Substitutions in a minibinder against an HMA domain-containing protein

The target is a protein containing a heavy-metal-associated (HMA) domain. The site is a largely helical surface formed by two stretches of its chain, with adjoining loop residues.

Target sequence: MNTIKNLILFSIVLIAGKASAQQITTAELQVTGLTCSMCSQATEKSLRTLDFVEAIEPDLNKNLFAITFKKDKAVNIDQIRKKVEAAGFSVGNLTAVFNFNNTKVDDKGLATAGNNVYQFLNQKNQILNGPVTATVVDKNFISGSAFKKKAAQLKSDTYANGEGLVNGKKTRIYHLST

Starting design, a minibinder of 68 residues: SDSPQEEDAFLDRFLSSMLRFFDAVDNGDYDAAIRIAKRFMKKNEDMLREYPDFKRLMQEILDAAQAA

A model of the two together, with the target as the first chain:
Amino acid sequence: MNTIKNLILFSIVLIAGKASAQQITTAELQVTGLTCSMCSQATEKSLRTLDFVEAIEPDLNKNLFAITFKKDKAVNIDQIRKKVEAAGFSVGNLTAVFNFNNTKVDDKGLATAGNNVYQFLNQKNQILNGPVTATVVDKNFISGSAFKKKAAQLKSDTYANGEGLVNGKKTRIYHLST
Amino acid sequence: SDSPQEEDAFLDRFLSSMLRFFDAVDNGDYDAAIRIAKRFMKKNEDMLREYPDFKRLMQEILDAAQAA
Repeated sequence: MNTIKNLILFSIVLIAGKASAQQITTAELQVTGLTCSMCSQATEKSLRTLDFVEAIEPDLNKNLFAITFKKDKAVNIDQIRKKVEAAGFSVGNLTAVFNFNNTKVDDKGLATAGNNVYQFLNQKNQILNGPVTATVVDKNFISGSAFKKKAAQLKSDTYANGEGLVNGKKTRIYHLST
Repeated sequence: SDSPQEEDAFLDRFLSSMLRFFDAVDNGDYDAAIRIAKRFMKKNEDMLREYPDFKRLMQEILDAAQAA
């Protein structure tokens, strides 16, 4: 009895650790300033240095990259932006598929999933299960003018700074629009 | 005229230089950032001449550092 119970508990811990590793499955990344094939290649090469990227498919007609993420790796959203910036360009749009598992969105739109905290701009008081497509609307993920307009409309310190207190600890909060 | 291997090597040099460039900017050392950008453009003048849009990108990066 106790030996089987201990084996089940050990297995549950291992499965839970792996299951929480892939909260983001794919993204479509639009990059501003891509005016040439070499510029696109530089950006792709920079993005491929991220250890959580499995595949990148450029779409030349839409000036975007279709990104597939590794199942076993946590996605760092800010590092995607930093790799675009390291190639000399800027993020114009980052729209990703988030895979939620019994994830509570509270009355303020805040949700914690895996290693990330999200603030939904237009979802509250629900449980998310399965794929949700959302756009990252934080500073430097949209145009400077769009950010300033949205910051003025929201009047939110967490949006302006990209962080807030979660359980008393200063935490990066990504803002999502659906 | 340029092979895929030459283009790949150029991109490696570019990304390496940009890493050092942005590190200098983060430290407030705009003189170092300007030197890094100028050295890259001089050493890669032939490749940049072949890719004028990329050369313009490098010039914009240099101009931004000089304005800071």

The first stretch of the site runs from target T35 to T49, and the second from K83 to F89. The binder faces them with helix 1, helix 3 and one loop residue. All structures and binding effects described here are computed predictions, and none has been measured. Each trial places one mutation in the parent, meaning the best design up to that point.

Trial 1 makes L11D in binder helix 1, where the leucine rests against target M38, Q41, A42 and K45. With L11D in place, the target is predicted to be engaged far worse than by the parent. No reliable binding arrangement emerges, probably because a charged group is costly to bury in place of a hydrocarbon side chain.

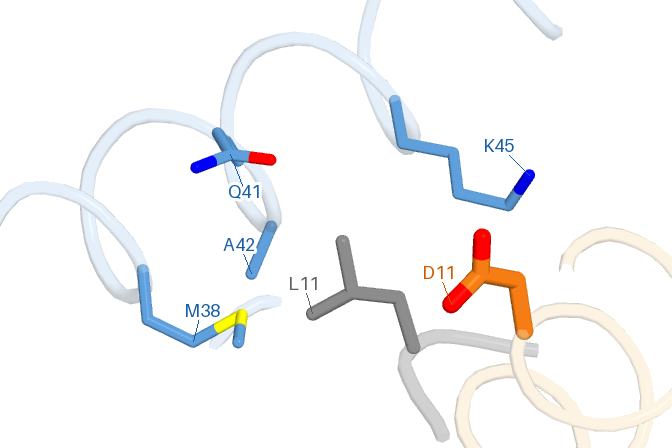
L11D laid onto the parent's pose, with the old side chain in gray, the new one in orange and target M38, Q41, A42 and K45 in blue. Each close-up shows one of several predicted models, with close polar atoms joined by dashes; some don't hold up in repeat predictions, and the text doesn't count them.

Trial 2 makes F54Y in helix 3, adding a hydroxyl to a ring that contacts target M38 and C39. In the F54Y variant, the computed association is much weaker than in the parent. The binder cannot be placed with confidence, which suggests that this patch accommodates a polar group poorly.

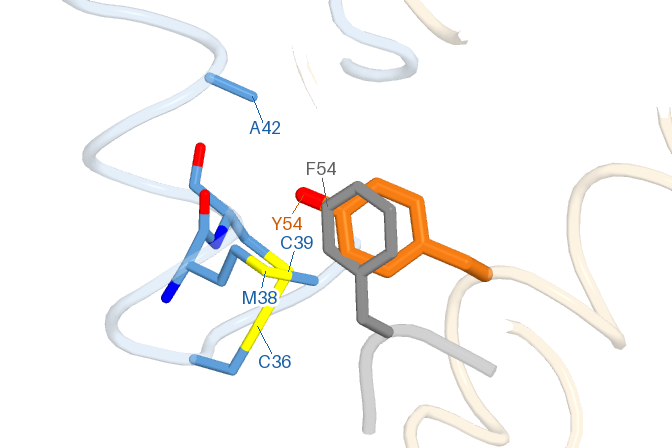
F54Y, with target C36, M38, C39 and A42.

Trial 3 makes L11A, shortening the side chain that touches target M38, Q41, A42 and K45. The L11A variant is predicted to engage the target far less strongly than the parent does. Its position on the target is uncertain. Since alanine adds no charge, losing the leucine's nonpolar bulk seems damaging in itself.

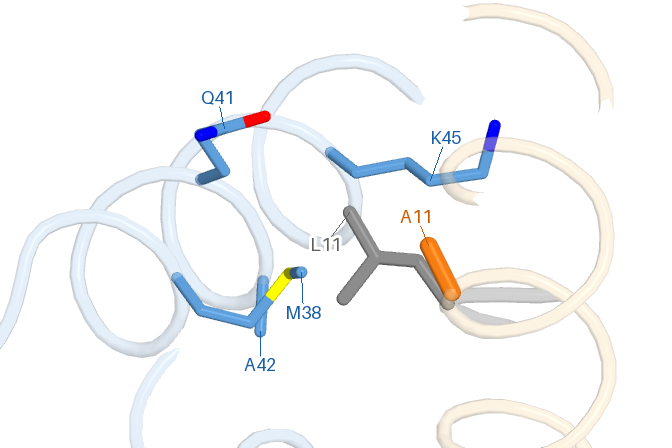
L11A laid onto the parent's pose, with target M38, Q41, A42 and K45.

Trial 4 makes D12Q in helix 1, where the aspartate forms a salt bridge with target K45. Carrying D12Q, the modelled complex appears far less stable than that of the parent. No dependable pose is found. Neutral glutamine cannot form the ion pair, on which the starting interface may rely.

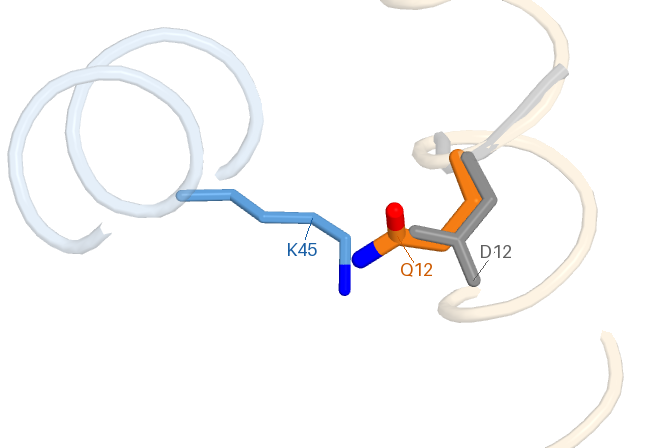
D12Q laid onto the parent's pose, with target K45.

Trial 5 makes R56E in helix 3, reversing the charge of a residue that only grazes target T35. With R56E in place, the target is predicted to be engaged about as well as by the parent. The glutamate has no consistent target contact, so the position is probably peripheral. The starting design remains the parent.

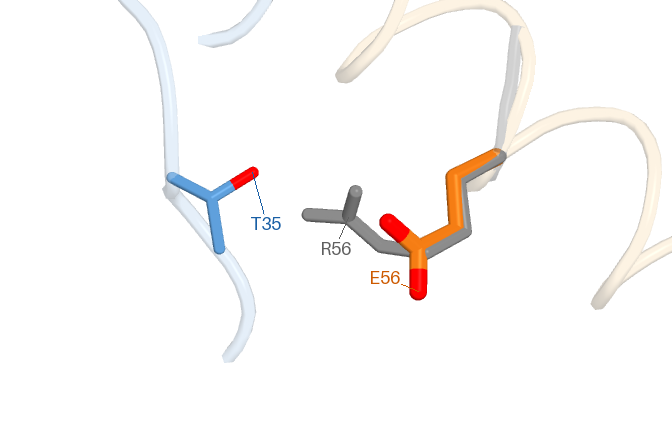
R56E, with target T35.

Trial 6 makes F14Y in helix 1, where the ring lies against target A42 and A87. In the F14Y variant, predicted binding is much stronger than in the parent. The tyrosine still contacts A87 and now hydrogen bonds to its backbone. Elsewhere, binder D53 gains a hydrogen bond to target T35 and a contact with C39, and binder F54 reaches target A42. The hydroxyl plausibly anchors the ring and helps seat the neighbouring helix. F14Y is carried forward.

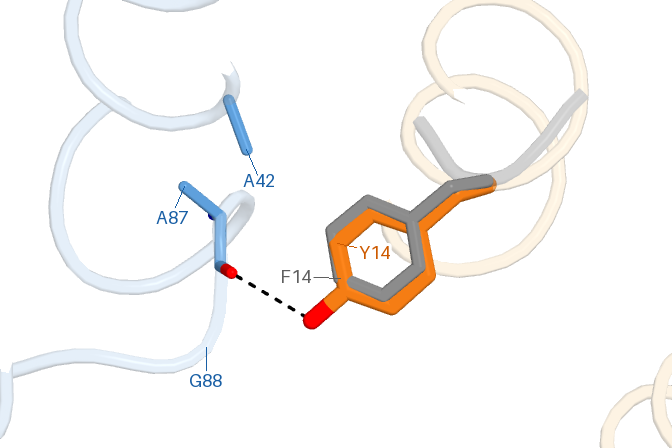
F14Y, with target A42, A87 and G88.

Trial 7 makes L15V in helix 1, where the leucine meets target K45, S46 and A87. The L15V variant is predicted to engage the target more strongly than the parent does. Valine keeps K45 and S46 and exchanges A87 for A42. Binder L19 gains target K83, while binder L11 loses target A42 and binder D53 loses target C36 and C39. The shorter, branched side chain may let the helix settle more favourably, although these mixed changes give no clear explanation. L15V is retained.

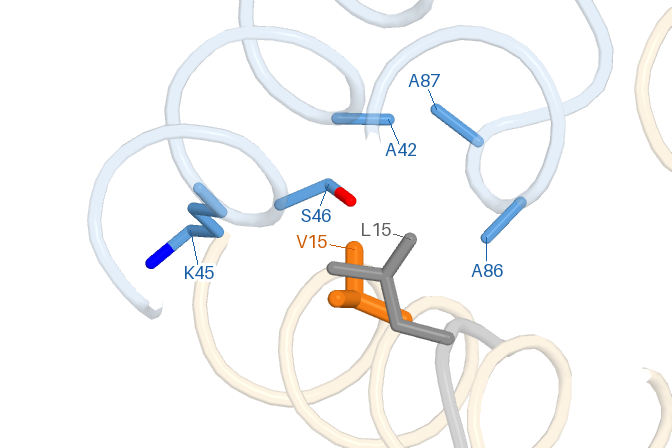
L15V, with target A42, K45, S46, A86 and A87.

Trial 8 makes F10A in helix 1, removing a ring that leans on target M38. Carrying F10A, the modelled complex appears far less stable than that of the parent. The binder has no well-defined placement. Aromatic rings pair well with methionine, and alanine is probably too short to cover it.

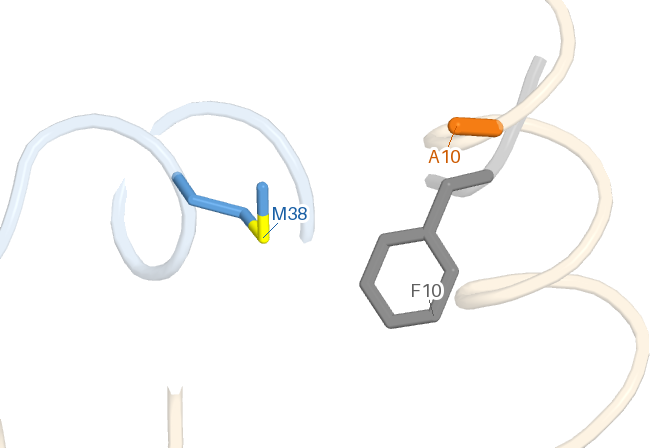
F10A, with target M38.

Trial 9 makes F54Y in the current parent, whose phenylalanine touches target M38, C39 and A42. With F54Y in place, the target is predicted to be engaged far worse than by the parent. The tyrosine contacts M38 and A42 and hydrogen bonds to the backbone of M38 and C39, while binder F22 gains target E85. The new bonds may fail to repay the cost of stripping water from the hydroxyl and fitting it in, so an added hydrogen bond is no guarantee of a better design.

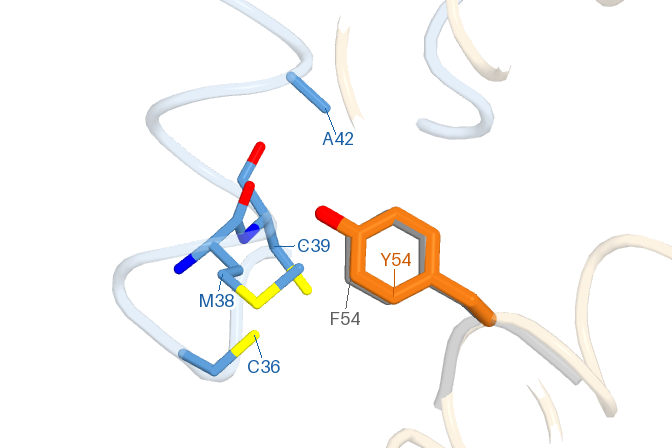
F54Y, with target C36, M38, C39 and A42.

Trial 10 makes M18R in helix 1, where the methionine contacts target A86. In the M18R variant, the computed association is stronger than in the parent. Arginine lies along A86 and A87 and hydrogen bonds to the A86 backbone. Binder D12 adds packing against target K45, and binder L19 trades target A86 for T49. Backbone carbonyls near the end of a helix are often free to accept hydrogen bonds, which likely suits a long, positively charged donor. M18R joins the parent.

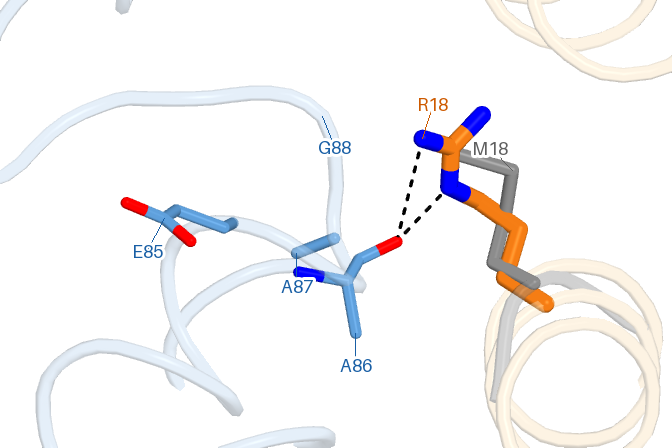
M18R, with target E85, A86, A87 and G88.

Trial 11 makes L11F, enlarging the residue that now touches target M38, Q41 and K45. The L11F variant is predicted to engage the target far less strongly than the parent does. The ring keeps M38 and K45 but misses Q41, and binder E7 and F10 both lose target M38. The rigid ring seems to displace its neighbours. Together with the aspartate and alanine variants, this implies that the position needs the right size as well as a nonpolar character.

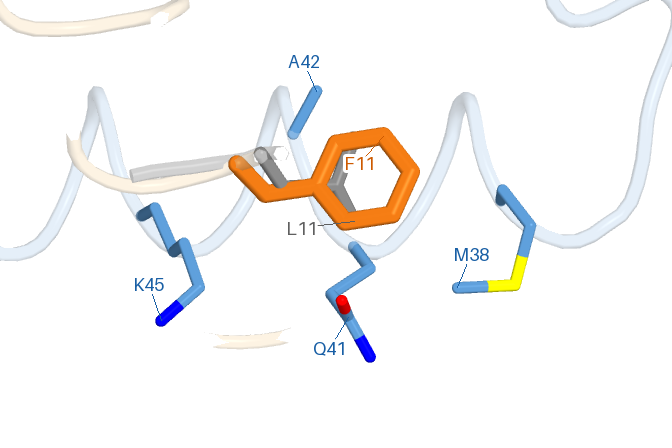
L11F, with target M38, Q41, A42 and K45.

Trial 12 makes D12Q in the current parent, where the aspartate both lies against target K45 and forms a salt bridge with it. Carrying D12Q, the modelled complex appears about as stable as that of the parent. Glutamine only brushes K45. The contrast with trial 4 suggests that the contacts acquired since then make this salt bridge dispensable. The parent keeps D12.

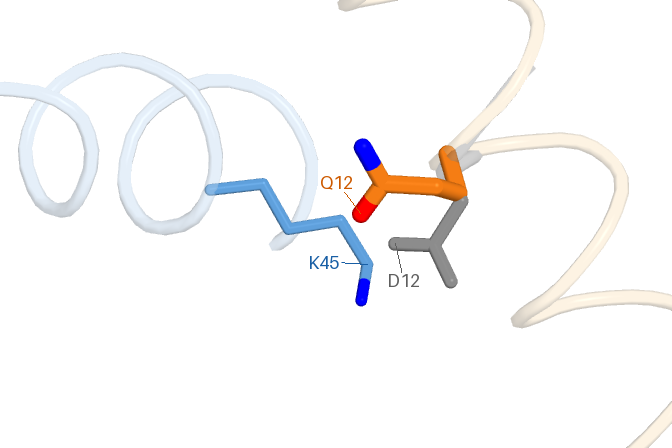
D12Q, with target K45.

Trial 13 makes Y51F in the binder loop, where the tyrosine sits against target M38. With Y51F in place, the target is predicted to be engaged about as well as by the parent. Phenylalanine preserves the contact, so the hydroxyl appears to contribute little. The parent keeps Y51.

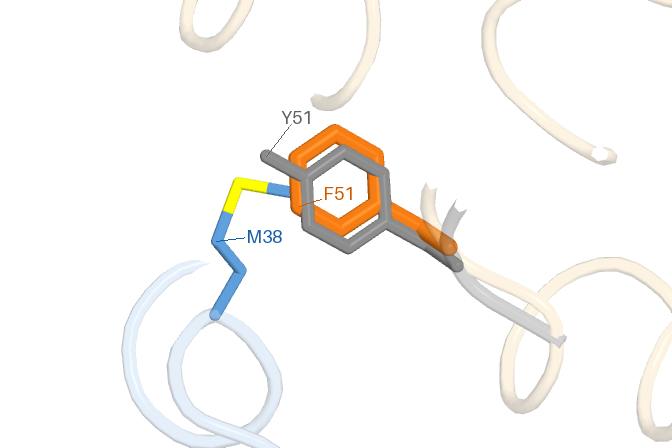
Y51F, with target M38.

Trial 14 makes L57E in helix 3, where the leucine covers target loop residues G88 and F89. In the L57E variant, predicted binding is weaker than in the parent. Glutamate makes only marginal contact with G88, and binder Y14 loses its packing against target A87. A carboxylate is probably a poor partner for this nonpolar edge of the site.

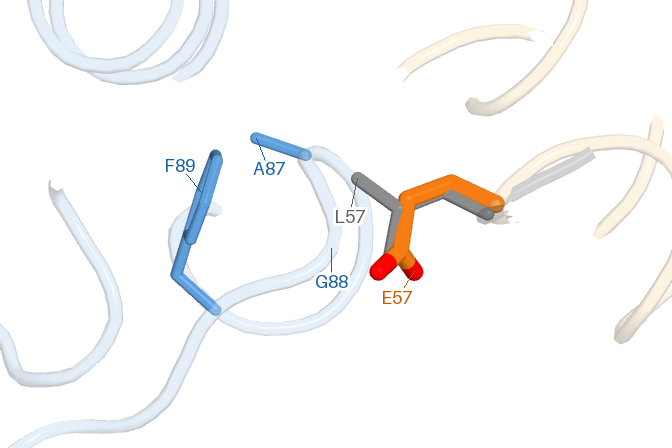
L57E, with target A87, G88 and F89.

Trial 15 makes F54H, replacing a ring that in this parent contacts target M38 and C39. The F54H variant is predicted to engage the target less strongly than the parent does. Histidine keeps both contacts, but binder Y14 no longer packs against target A87. As with tyrosine, a more polar ring seems less suited to these sulfur-containing side chains.

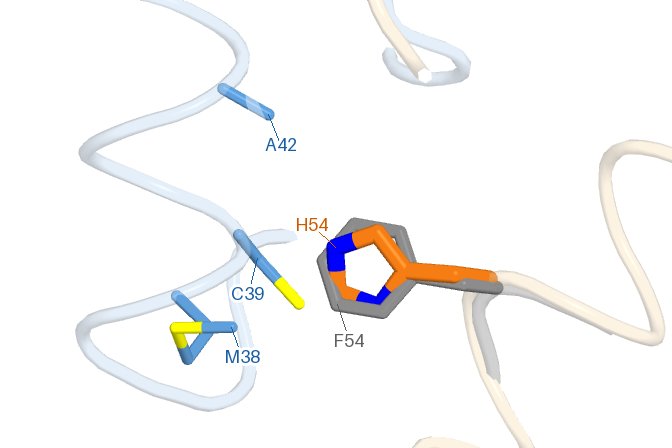
F54H, with target M38, C39 and A42.

The best design overall carries F14Y, L15V and M18R. It is predicted to bind far better than the starting design, and its interface is modelled with confidence.

Final sequence: SDSPQEEDAFLDRYVSSRLRFFDAVDNGDYDAAIRIAKRFMKKNEDMLREYPDFKRLMQEILDAAQAA

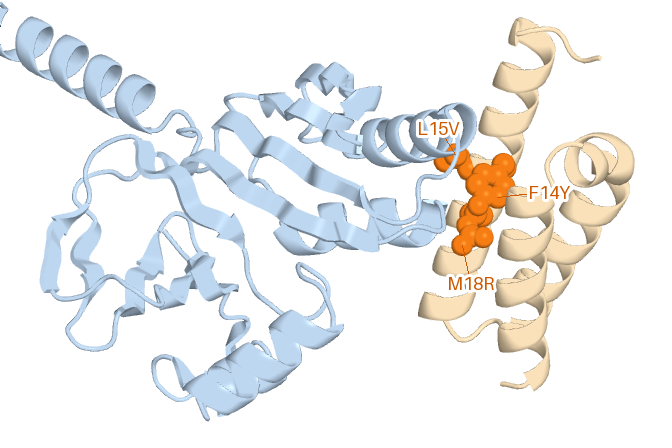
The whole final complex, with the target in pale blue, the binder in pale orange and the side chains changed by F14Y, L15V and M18R as orange spheres.

The predictions favour a binder that surrounds target M38 with nonpolar side chains: phenylalanine at 10, leucine at 11, phenylalanine at 54, and either tyrosine or phenylalanine at 51. Across the site, they favour hydrogen bond donors that reach the target backbone, with binder Y14 bonding to A87 and binder R18 to A86. Valine is preferred to leucine at 15, against target A42, K45 and S46, and leucine to glutamate at 57, against target G88 and F89. Binder D8 and D12 pair with target K45, although the charge at 12 matters in the starting design and little in the final one. Position 56 tolerates either charge in the starting design.

The changes the predictions disfavour are a charged, very small or aromatic residue at 11, removal of the ring at 10, a polar ring at 54 and an acid at 57. The same added hydroxyl is strongly favoured at 14 and strongly disfavoured at 54, which suggests directing new polar groups toward the backbone of target A86 and A87 while keeping the core contacts with target M38 and C39 nonpolar.